# An antibody Fv against a FeoA-like domain

The binder covers a surface made of a glycine-rich loop, neighbouring helices, a strand edge and a loop bearing a glutamate. This surface belongs to the ferrous iron transporter FeoA-like domain-containing protein from Methanomicrobiales. All structures here, and all verdicts on binding, are computed rather than measured.

Target sequence: MVPLSLMKTGDKVVVRAIQGTGHLAKTLGQLGIIIGIELTIIQKAKESVIVRIGESRYALGAGAASMVLVEPQI

Starting Fv: VH: QVQLVQSGAEVKKPGASVKVSCKASGYTFTSYEINWVRQAPGQGLEWMGEILPQIGDPYYDEKFQGRVTMTRDTSISTAYMELSRLRSDDTAVYYCARQGFDGGPSPAYWGQGTTVTVSS VL: DIQMTQSPSFLSASVGDRVTITCRASQSVSDFLAWYQQKPEKAPKRLIYKASTLQSGVPSRFSGSGSGTEFTLTISSLQPEDFATYYCQQTNDDPYTFGQGTKLEIK

Predicted structure:
Amino acid sequence: MVPLSLMKTGDKVVVRAIQGTGHLAKTLGQLGIIIGIELTIIQKAKESVIVRIGESRYALGAGAASMVLVEPQI
Amino acid sequence: QVQLVQSGAEVKKPGASVKVSCKASGYTFTSYEINWVRQAPGQGLEWMGEILPQIGDPYYDEKFQGRVTMTRDTSISTAYMELSRLRSDDTAVYYCARQGFDGGPSPAYWGQGTTVTVSS
Amino acid sequence: DIQMTQSPSFLSASVGDRVTITCRASQSVSDFLAWYQQKPEKAPKRLIYKASTLQSGVPSRFSGSGSGTEFTLTISSLQPEDFATYYCQQTNDDPYTFGQGTKLEIK
Repeated sequence: MVPLSLMKTGDKVVVRAIQGTGHLAKTLGQLGIIIGIELTIIQKAKESVIVRIGESRYALGAGAASMVLVEPQI
Repeated sequence: QVQLVQSGAEVKKPGASVKVSCKASGYTFTSYEINWVRQAPGQGLEWMGEILPQIGDPYYDEKFQGRVTMTRDTSISTAYMELSRLRSDDTAVYYCARQGFDGGPSPAYWGQGTTVTVSS
Repeated sequence: DIQMTQSPSFLSASVGDRVTITCRASQSVSDFLAWYQQKPEKAPKRLIYKASTLQSGVPSRFSGSGSGTEFTLTISSLQPEDFATYYCQQTNDDPYTFGQGTKLEIK
């Protein structure tokens, strides 16, 4: 498993775990970022990651992204 | 380089409120969580809560729920912690701290601390 | 809430000694544990995160080990500047609780 913050633009990944997790996991879940969901990395900036979930896009700060553990697809 | 600069020392009477500011520089303020931690004289570190400035949604330790408010102003890269209905046992140094890039939410960068003294 | 218990609460040792401080969690915190050093009238300094990863700029005589519920901080050869209070903190679940601290004095 790899932190979401280390993925590259264009990657497809599945969320496998969320570190440090009670309140953060709840907050990310309200954005649709839950265990088992597929994400696509749309854009990486120095301290943020833009992901796509279905038809929606979300910007995550690097700190939050570093606590989302993912499995790369393909 | 990451810096967190806190507001100056405060002396308060029981029943009053205090608002401590924490101005961040050297990084993208909205990208990382800010923690608030206090330390009473001669005592250990006590985690009070956190805020994710990107969303502004705070989380408080239950013992402070109802008395603490954590906010931020993203236009000036500043976090705030307000504690109301102060008691003498709220006398402490109050720290803001930012999470590290890796290692999850553990704070890696600390403000200098703000001494709050509550006495009649 | 996850309780963190450090032992010992107070430790006196000589320069050059190997010192070990233990931190126990009331339930598993995986490897989400950090160690801090705090000198009088200063903010804490993070020494170690993720149980065993040394923070950049921290001397290699500091090391951390453990996972789950039991963790150790080791100073392999104590130096005079290591006089401080040491704290562990779990960041597995909020609230992110600290241990009560271990005050280390140099003889």

HC and LC mark the binder's heavy and light chains, each numbered sequentially along the sequence shown.

## The CDR3 loops

Trial 1 makes HC P105M, replacing a CDR-H3 proline that rests against target M67. Relative to the starting design, the predicted interaction is weaker, and the mutation is dropped. The variant cannot be placed reliably on the target. The proline ring may help shape the loop.

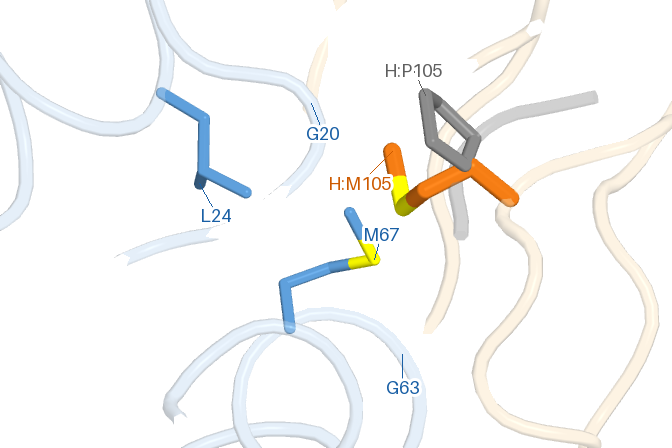
HC P105M near target G20, L24, G63 and M67, with the old side chain gray, the new one orange and target residues blue. The close-ups each come from a single predicted structure, whose polar contacts are dashed; a bond that most other predictions lack is treated as absent in the text.

Trial 2 makes LC N92Y in CDR-L3, where the asparagine only grazes target G20 and T21. With this mutation, the binder is predicted to hold the target far more firmly, and it becomes the running best. The tyrosine lies against target T21 and hydrogen-bonds to it through its own backbone. LC K50 gains a hydrogen bond to target Q19 and LC F32 reaches G20, although some contacts elsewhere lapse, including HC P105 with target M67. The ring probably settles CDR-L3 where the two backbones can pair.

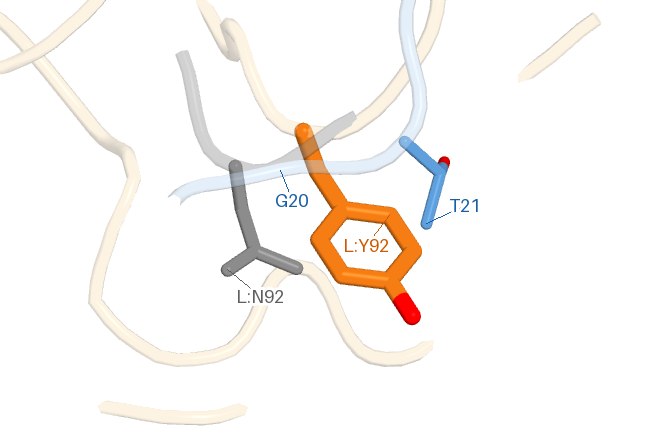
LC N92Y beside target G20 and T21.

## Around target E47 and the glycine-rich loop

Trial 3 combines HC T28R/LC D93L. HC T28 lies against target E47 and hydrogen-bonds to it through backbone and side chain, while LC D93 hydrogen-bonds to target T21. The variant shows a large loss in predicted affinity and is discarded. Its binding geometry is uncertain. Both mutations remove a hydrogen-bonding side chain, and the opposite charge that arginine offers target E47 apparently does not compensate.

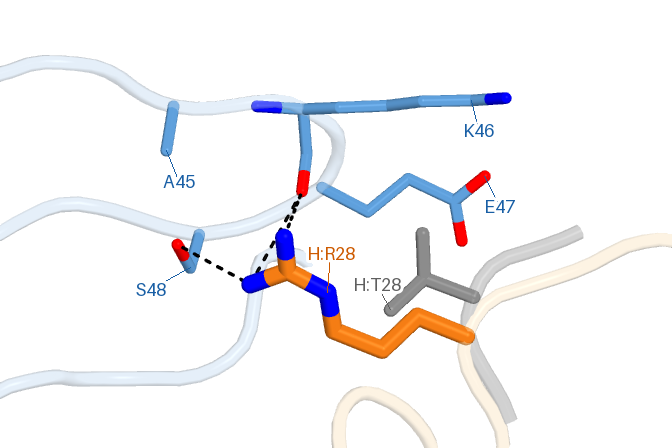
HC T28R beside target A45, K46, E47 and S48.

Trial 4, HC Y32R/LC Y96D, replaces two tyrosines. HC Y32 hydrogen-bonds to target E47 and covers A62 and G63, and LC Y96 sits on target G22. Relative to the running best, the pair makes the modelled interaction much weaker and is not kept. No dependable complex emerges. Flat rings may suit these small target residues better than charged groups do, though either mutation could be responsible.

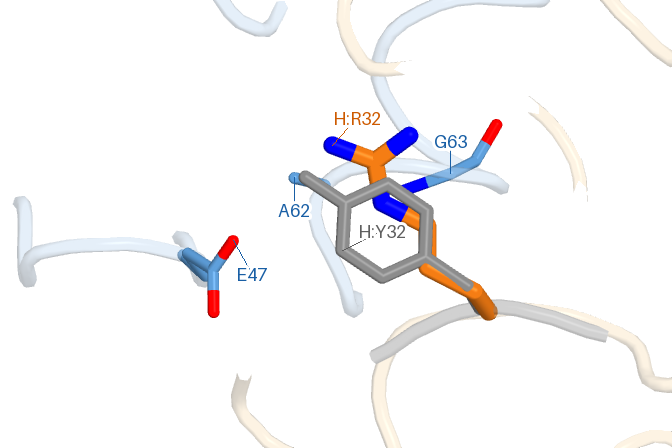
HC Y32R laid onto the earlier design's pose, with target E47, A62 and G63.

Trial 5 makes HC G100N at a CDR-H3 glycine with no lasting target contact. The binder is expected to hold the target much less firmly, so the glycine stays. Contacts do not explain this, and the variant has no reliable placement. The loop may need a backbone shape or a tight fit that glycine allows.

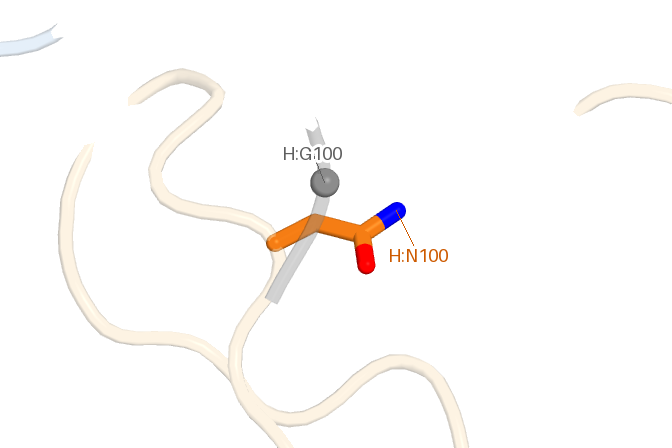
HC G100N, with no target residue close enough to be drawn.

Trial 6 pairs HC P105M/LC Y92I. The proline now only brushes target M67, while the tyrosine has its packing and backbone hydrogen bonds with target T21. The computed result is a large loss in affinity, and the running best stands. The new contacts are unresolved. HC P105M is already unfavorable alone in trial 1, and a β-branched isoleucine may also disturb the backbone pairing.

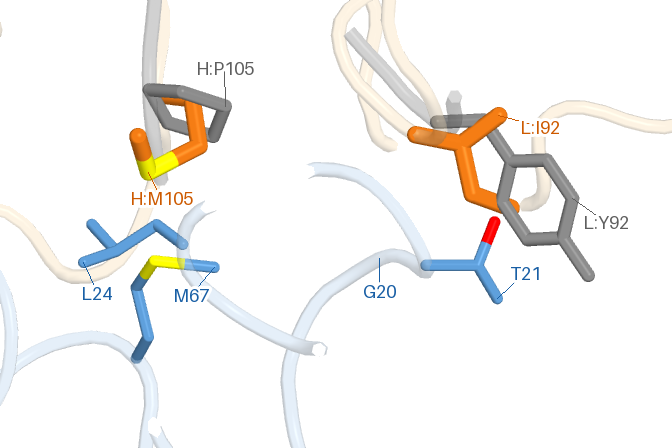
HC P105M/LC Y92I laid onto the earlier design's pose, with target G20, T21, L24 and M67.

Trial 7 makes HC Y59Q/LC D94R. HC Y59 leans on target H23, while LC D94 touches target G22 and hydrogen-bonds to the H23 backbone. Against the running best, the predicted interaction is far weaker, and both mutations are dropped. With no trustworthy structure, the reason is conjecture: arginine cannot accept a hydrogen bond as aspartate does, and glutamine offers the histidine no ring.

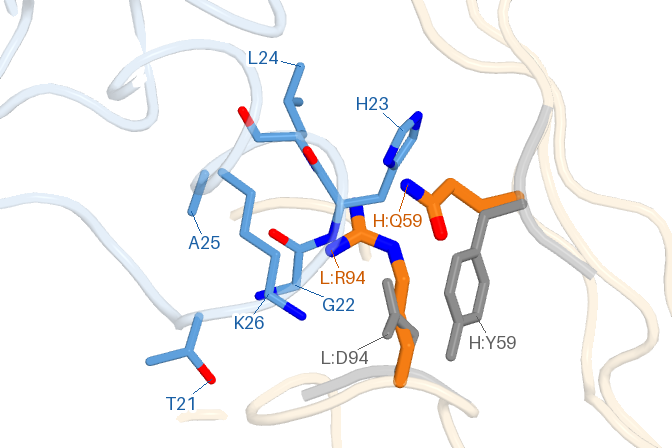
HC Y59Q/LC D94R laid onto the earlier design's pose, with target T21 through K26.

## CDR-L1 and the heavy chain near target H23

Trial 8 makes LC V29I/F32M in CDR-L1. The valine has no regular contact with the target, and the phenylalanine covers target Q19 and G20. With this pair, the binder is predicted to hold the target more firmly, and it becomes the running best. LC M32 covers the same residues, and LC I29 stays off the target. LC Y92 now reaches target G20, LC D94 rests on H23 and HC P105 regains M67, while HC S31 leaves G61. A flexible methionine may let the loops seat more closely, but the isoleucine could contribute from within.

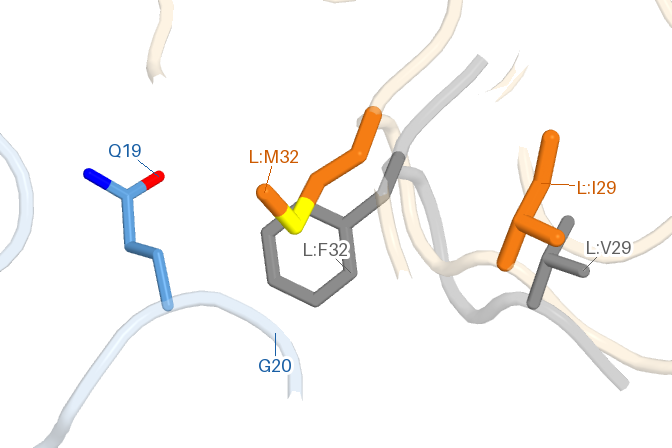
LC V29I/F32M with target Q19 and G20.

Trial 9 makes HC D57K in CDR-H2, where the aspartate hydrogen-bonds to target H23. The variant shows a large loss in computed affinity and is discarded. Lysine finds no stable partner on the target. Its length and positive charge probably make it a poor match for the histidine.

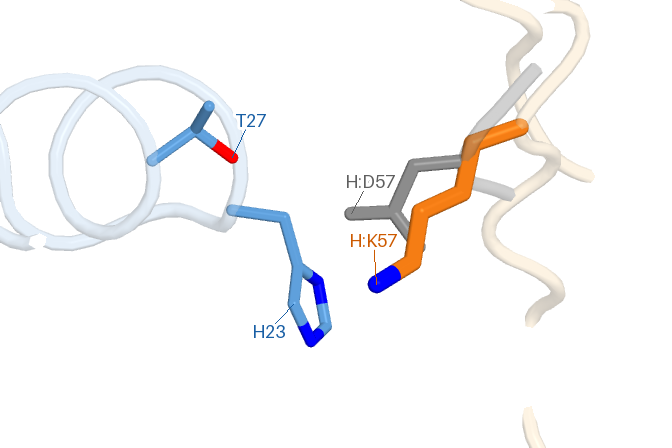
HC D57K near target H23 and T27.

Trial 10 makes HC E33Y/Q99H. The glutamate just reaches target L24, and the glutamine lies against target G63. Relative to the running best, the modelled interaction is much weaker, so neither is kept. The complex is not predicted with confidence. One or both rings may be too bulky so close to the target's helices.

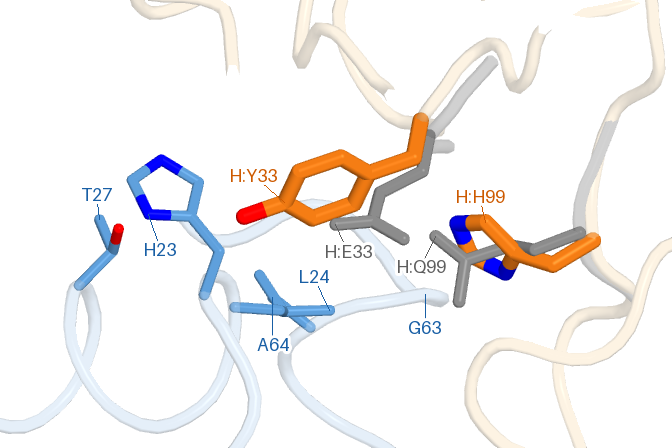
HC E33Y/Q99H laid onto the earlier design's pose, with target H23, L24, T27, G63 and A64.

Trial 11 makes HC P53I/D57S, replacing a proline with no lasting target contact and the aspartate bonded to target H23. The binder is expected to hold the target more firmly, and both mutations join the running best. HC S57 hydrogen-bonds to target H23 through backbone and side chain, while HC I53 stays off the target. HC S31 and Q54 recover their contacts with target G61, though LC D94 no longer rests on H23. The small serine may let CDR-H2 approach more closely, or losing the proline may reshape the loop.

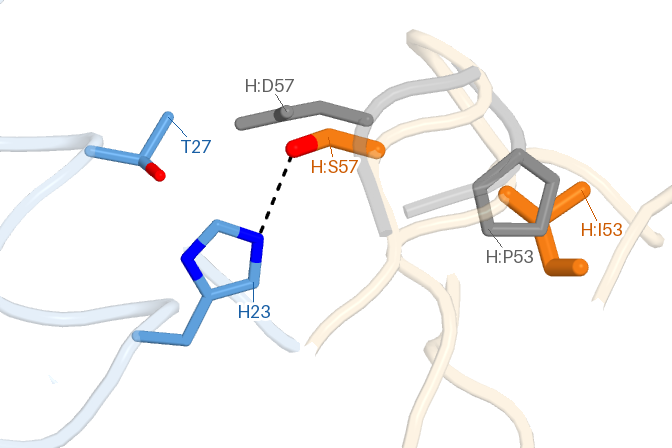
HC P53I/D57S near target H23 and T27.

## The target's loops and strand edge

Trial 12 combines HC G104H/LC Y96N. The glycine skims target S66 and M67, and the tyrosine sits on target G22. The outcome is a loss in predicted affinity, and the running best stands. Neither new residue engages the target consistently, and HC S31, E50 and Q99 lose contacts with target A62, H23 and G63, respectively. This spread suggests a shift in how the Fv sits.

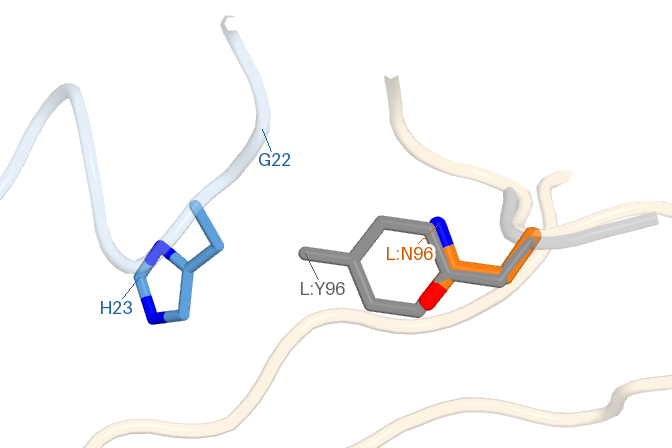
LC Y96N beside target G22 and H23.

Trial 13 makes HC Y27N/Y32N. HC Y27 only grazes target E47, whereas HC Y32 hydrogen-bonds to it and spans E47, A62 and G63. Relative to the running best, the computed interaction is weaker, and the pair is dropped. HC N27 now hydrogen-bonds to target E47 and HC E33 to the G63 backbone, but HC N32 hardly reaches the target. HC S31 bonds to the target E47 side chain while losing its bonds to the E47 and A62 backbones. The new polar contacts apparently do not replace what the rings provide.

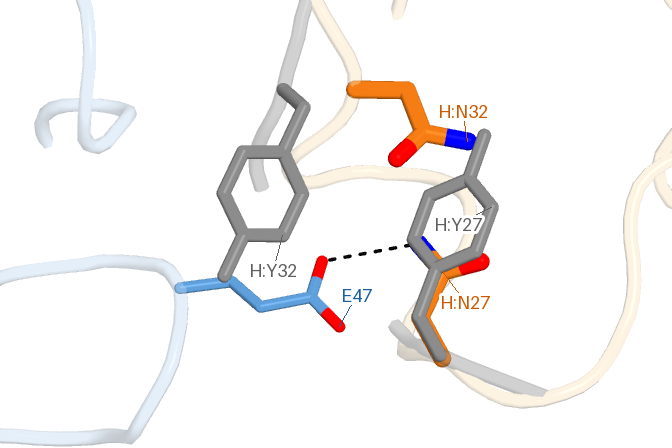
HC Y27N/Y32N at target E47, with the old binder laid onto the new pose.

Trial 14 makes LC D93E, lengthening an aspartate that touches and hydrogen-bonds to target T21. The binder is predicted to hold the target about as firmly, and the running best keeps its aspartate. The glutamate only brushes target T21 and G22, and LC Y92 loses a backbone hydrogen bond with G22. These contacts seem to add little net strength, perhaps because water can substitute for them.

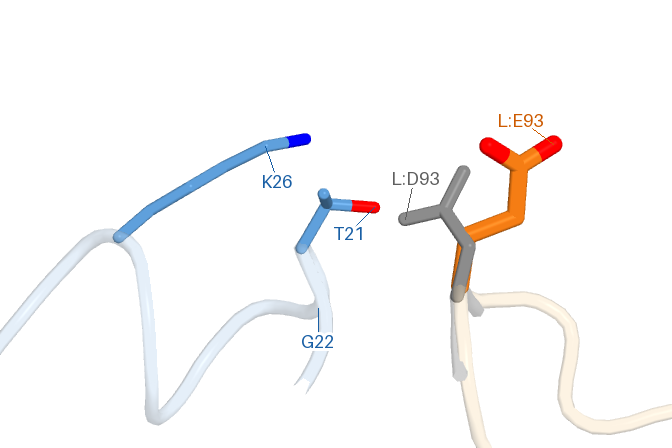
LC D93E near target T21, G22 and K26.

Trial 15 makes HC Q54W/P105F. The glutamine hydrogen-bonds to the backbone of target A59 and G61, and the proline rests on target M67. The variant shows a large loss in predicted affinity and is discarded. HC W54 lies against target L31 and L60, HC F105 against L24 and M67, and HC F101 reaches S5 and S66. However, the bonds to the strand disappear, along with contacts made by HC S31, E50 and Q99. The added bulk probably unseats the Fv and leaves the strand's polar backbone without a partner.

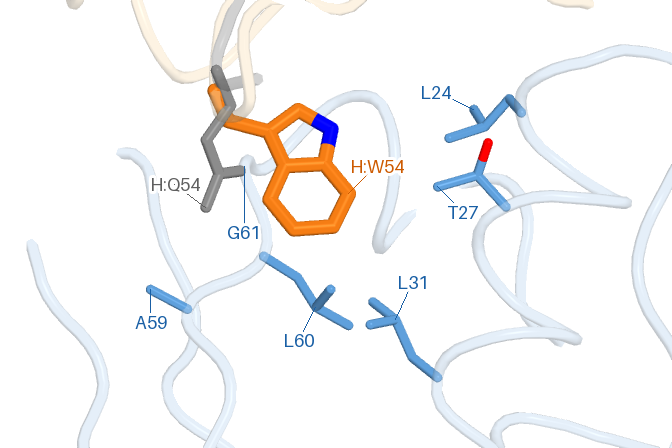
HC Q54W among target L24, T27, L31, A59, L60 and G61.

## The whole interface

The overall best is the design from trial 11, carrying HC P53I/D57S and LC V29I/F32M/N92Y. It is predicted to bind far more strongly than the start, and its interface is modelled with confidence.

Final Fv: VH: QVQLVQSGAEVKKPGASVKVSCKASGYTFTSYEINWVRQAPGQGLEWMGEILIQIGSPYYDEKFQGRVTMTRDTSISTAYMELSRLRSDDTAVYYCARQGFDGGPSPAYWGQGTTVTVSS VL: DIQMTQSPSFLSASVGDRVTITCRASQSISDMLAWYQQKPEKAPKRLIYKASTLQSGVPSRFSGSGSGTEFTLTISSLQPEDFATYYCQQTYDDPYTFGQGTKLEIK

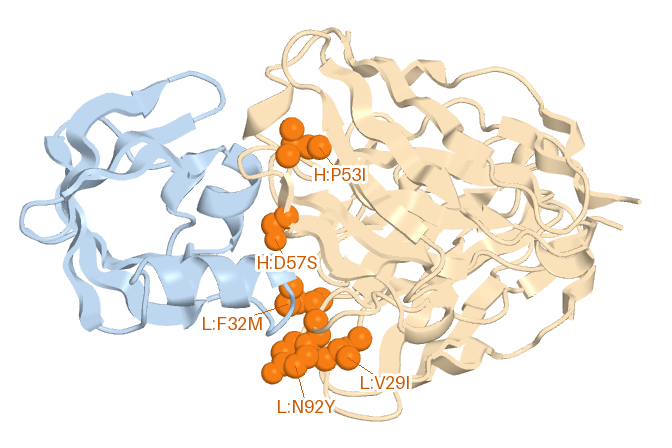
The final complex, with the target pale blue, the binder pale orange and side chains that differ from the start as orange spheres.

The predictions favor a binder that fits closely against this target's exposed backbone. Along target Q19 to H23, that means a tyrosine at LC 92 with its backbone paired to the loop, and methionine at LC 32, tested only together with LC I29. LC D94 and Y96 appear worth keeping, although they are changed only in pairs. LC 93 accepts either acidic residue.

On the heavy chain, the predictions favor a short hydrogen-bonding side chain at HC 57 facing target H23, with serine alongside HC I53 the best combination tried. HC L52 and Y59 supply packing around that histidine. Paired mutations also point to keeping the hydroxyl of HC T28 and the ring of HC Y32 at target E47, and the amide of HC Q54 at the strand edge.

The changes to avoid, as modelled, are lysine at HC 57, asparagine for HC G100 and methionine for HC P105. Pairs that strip out interface tyrosines or add rings at HC 33, 54, 99, 104 or 105 also lower predicted affinity, even when they create new contacts.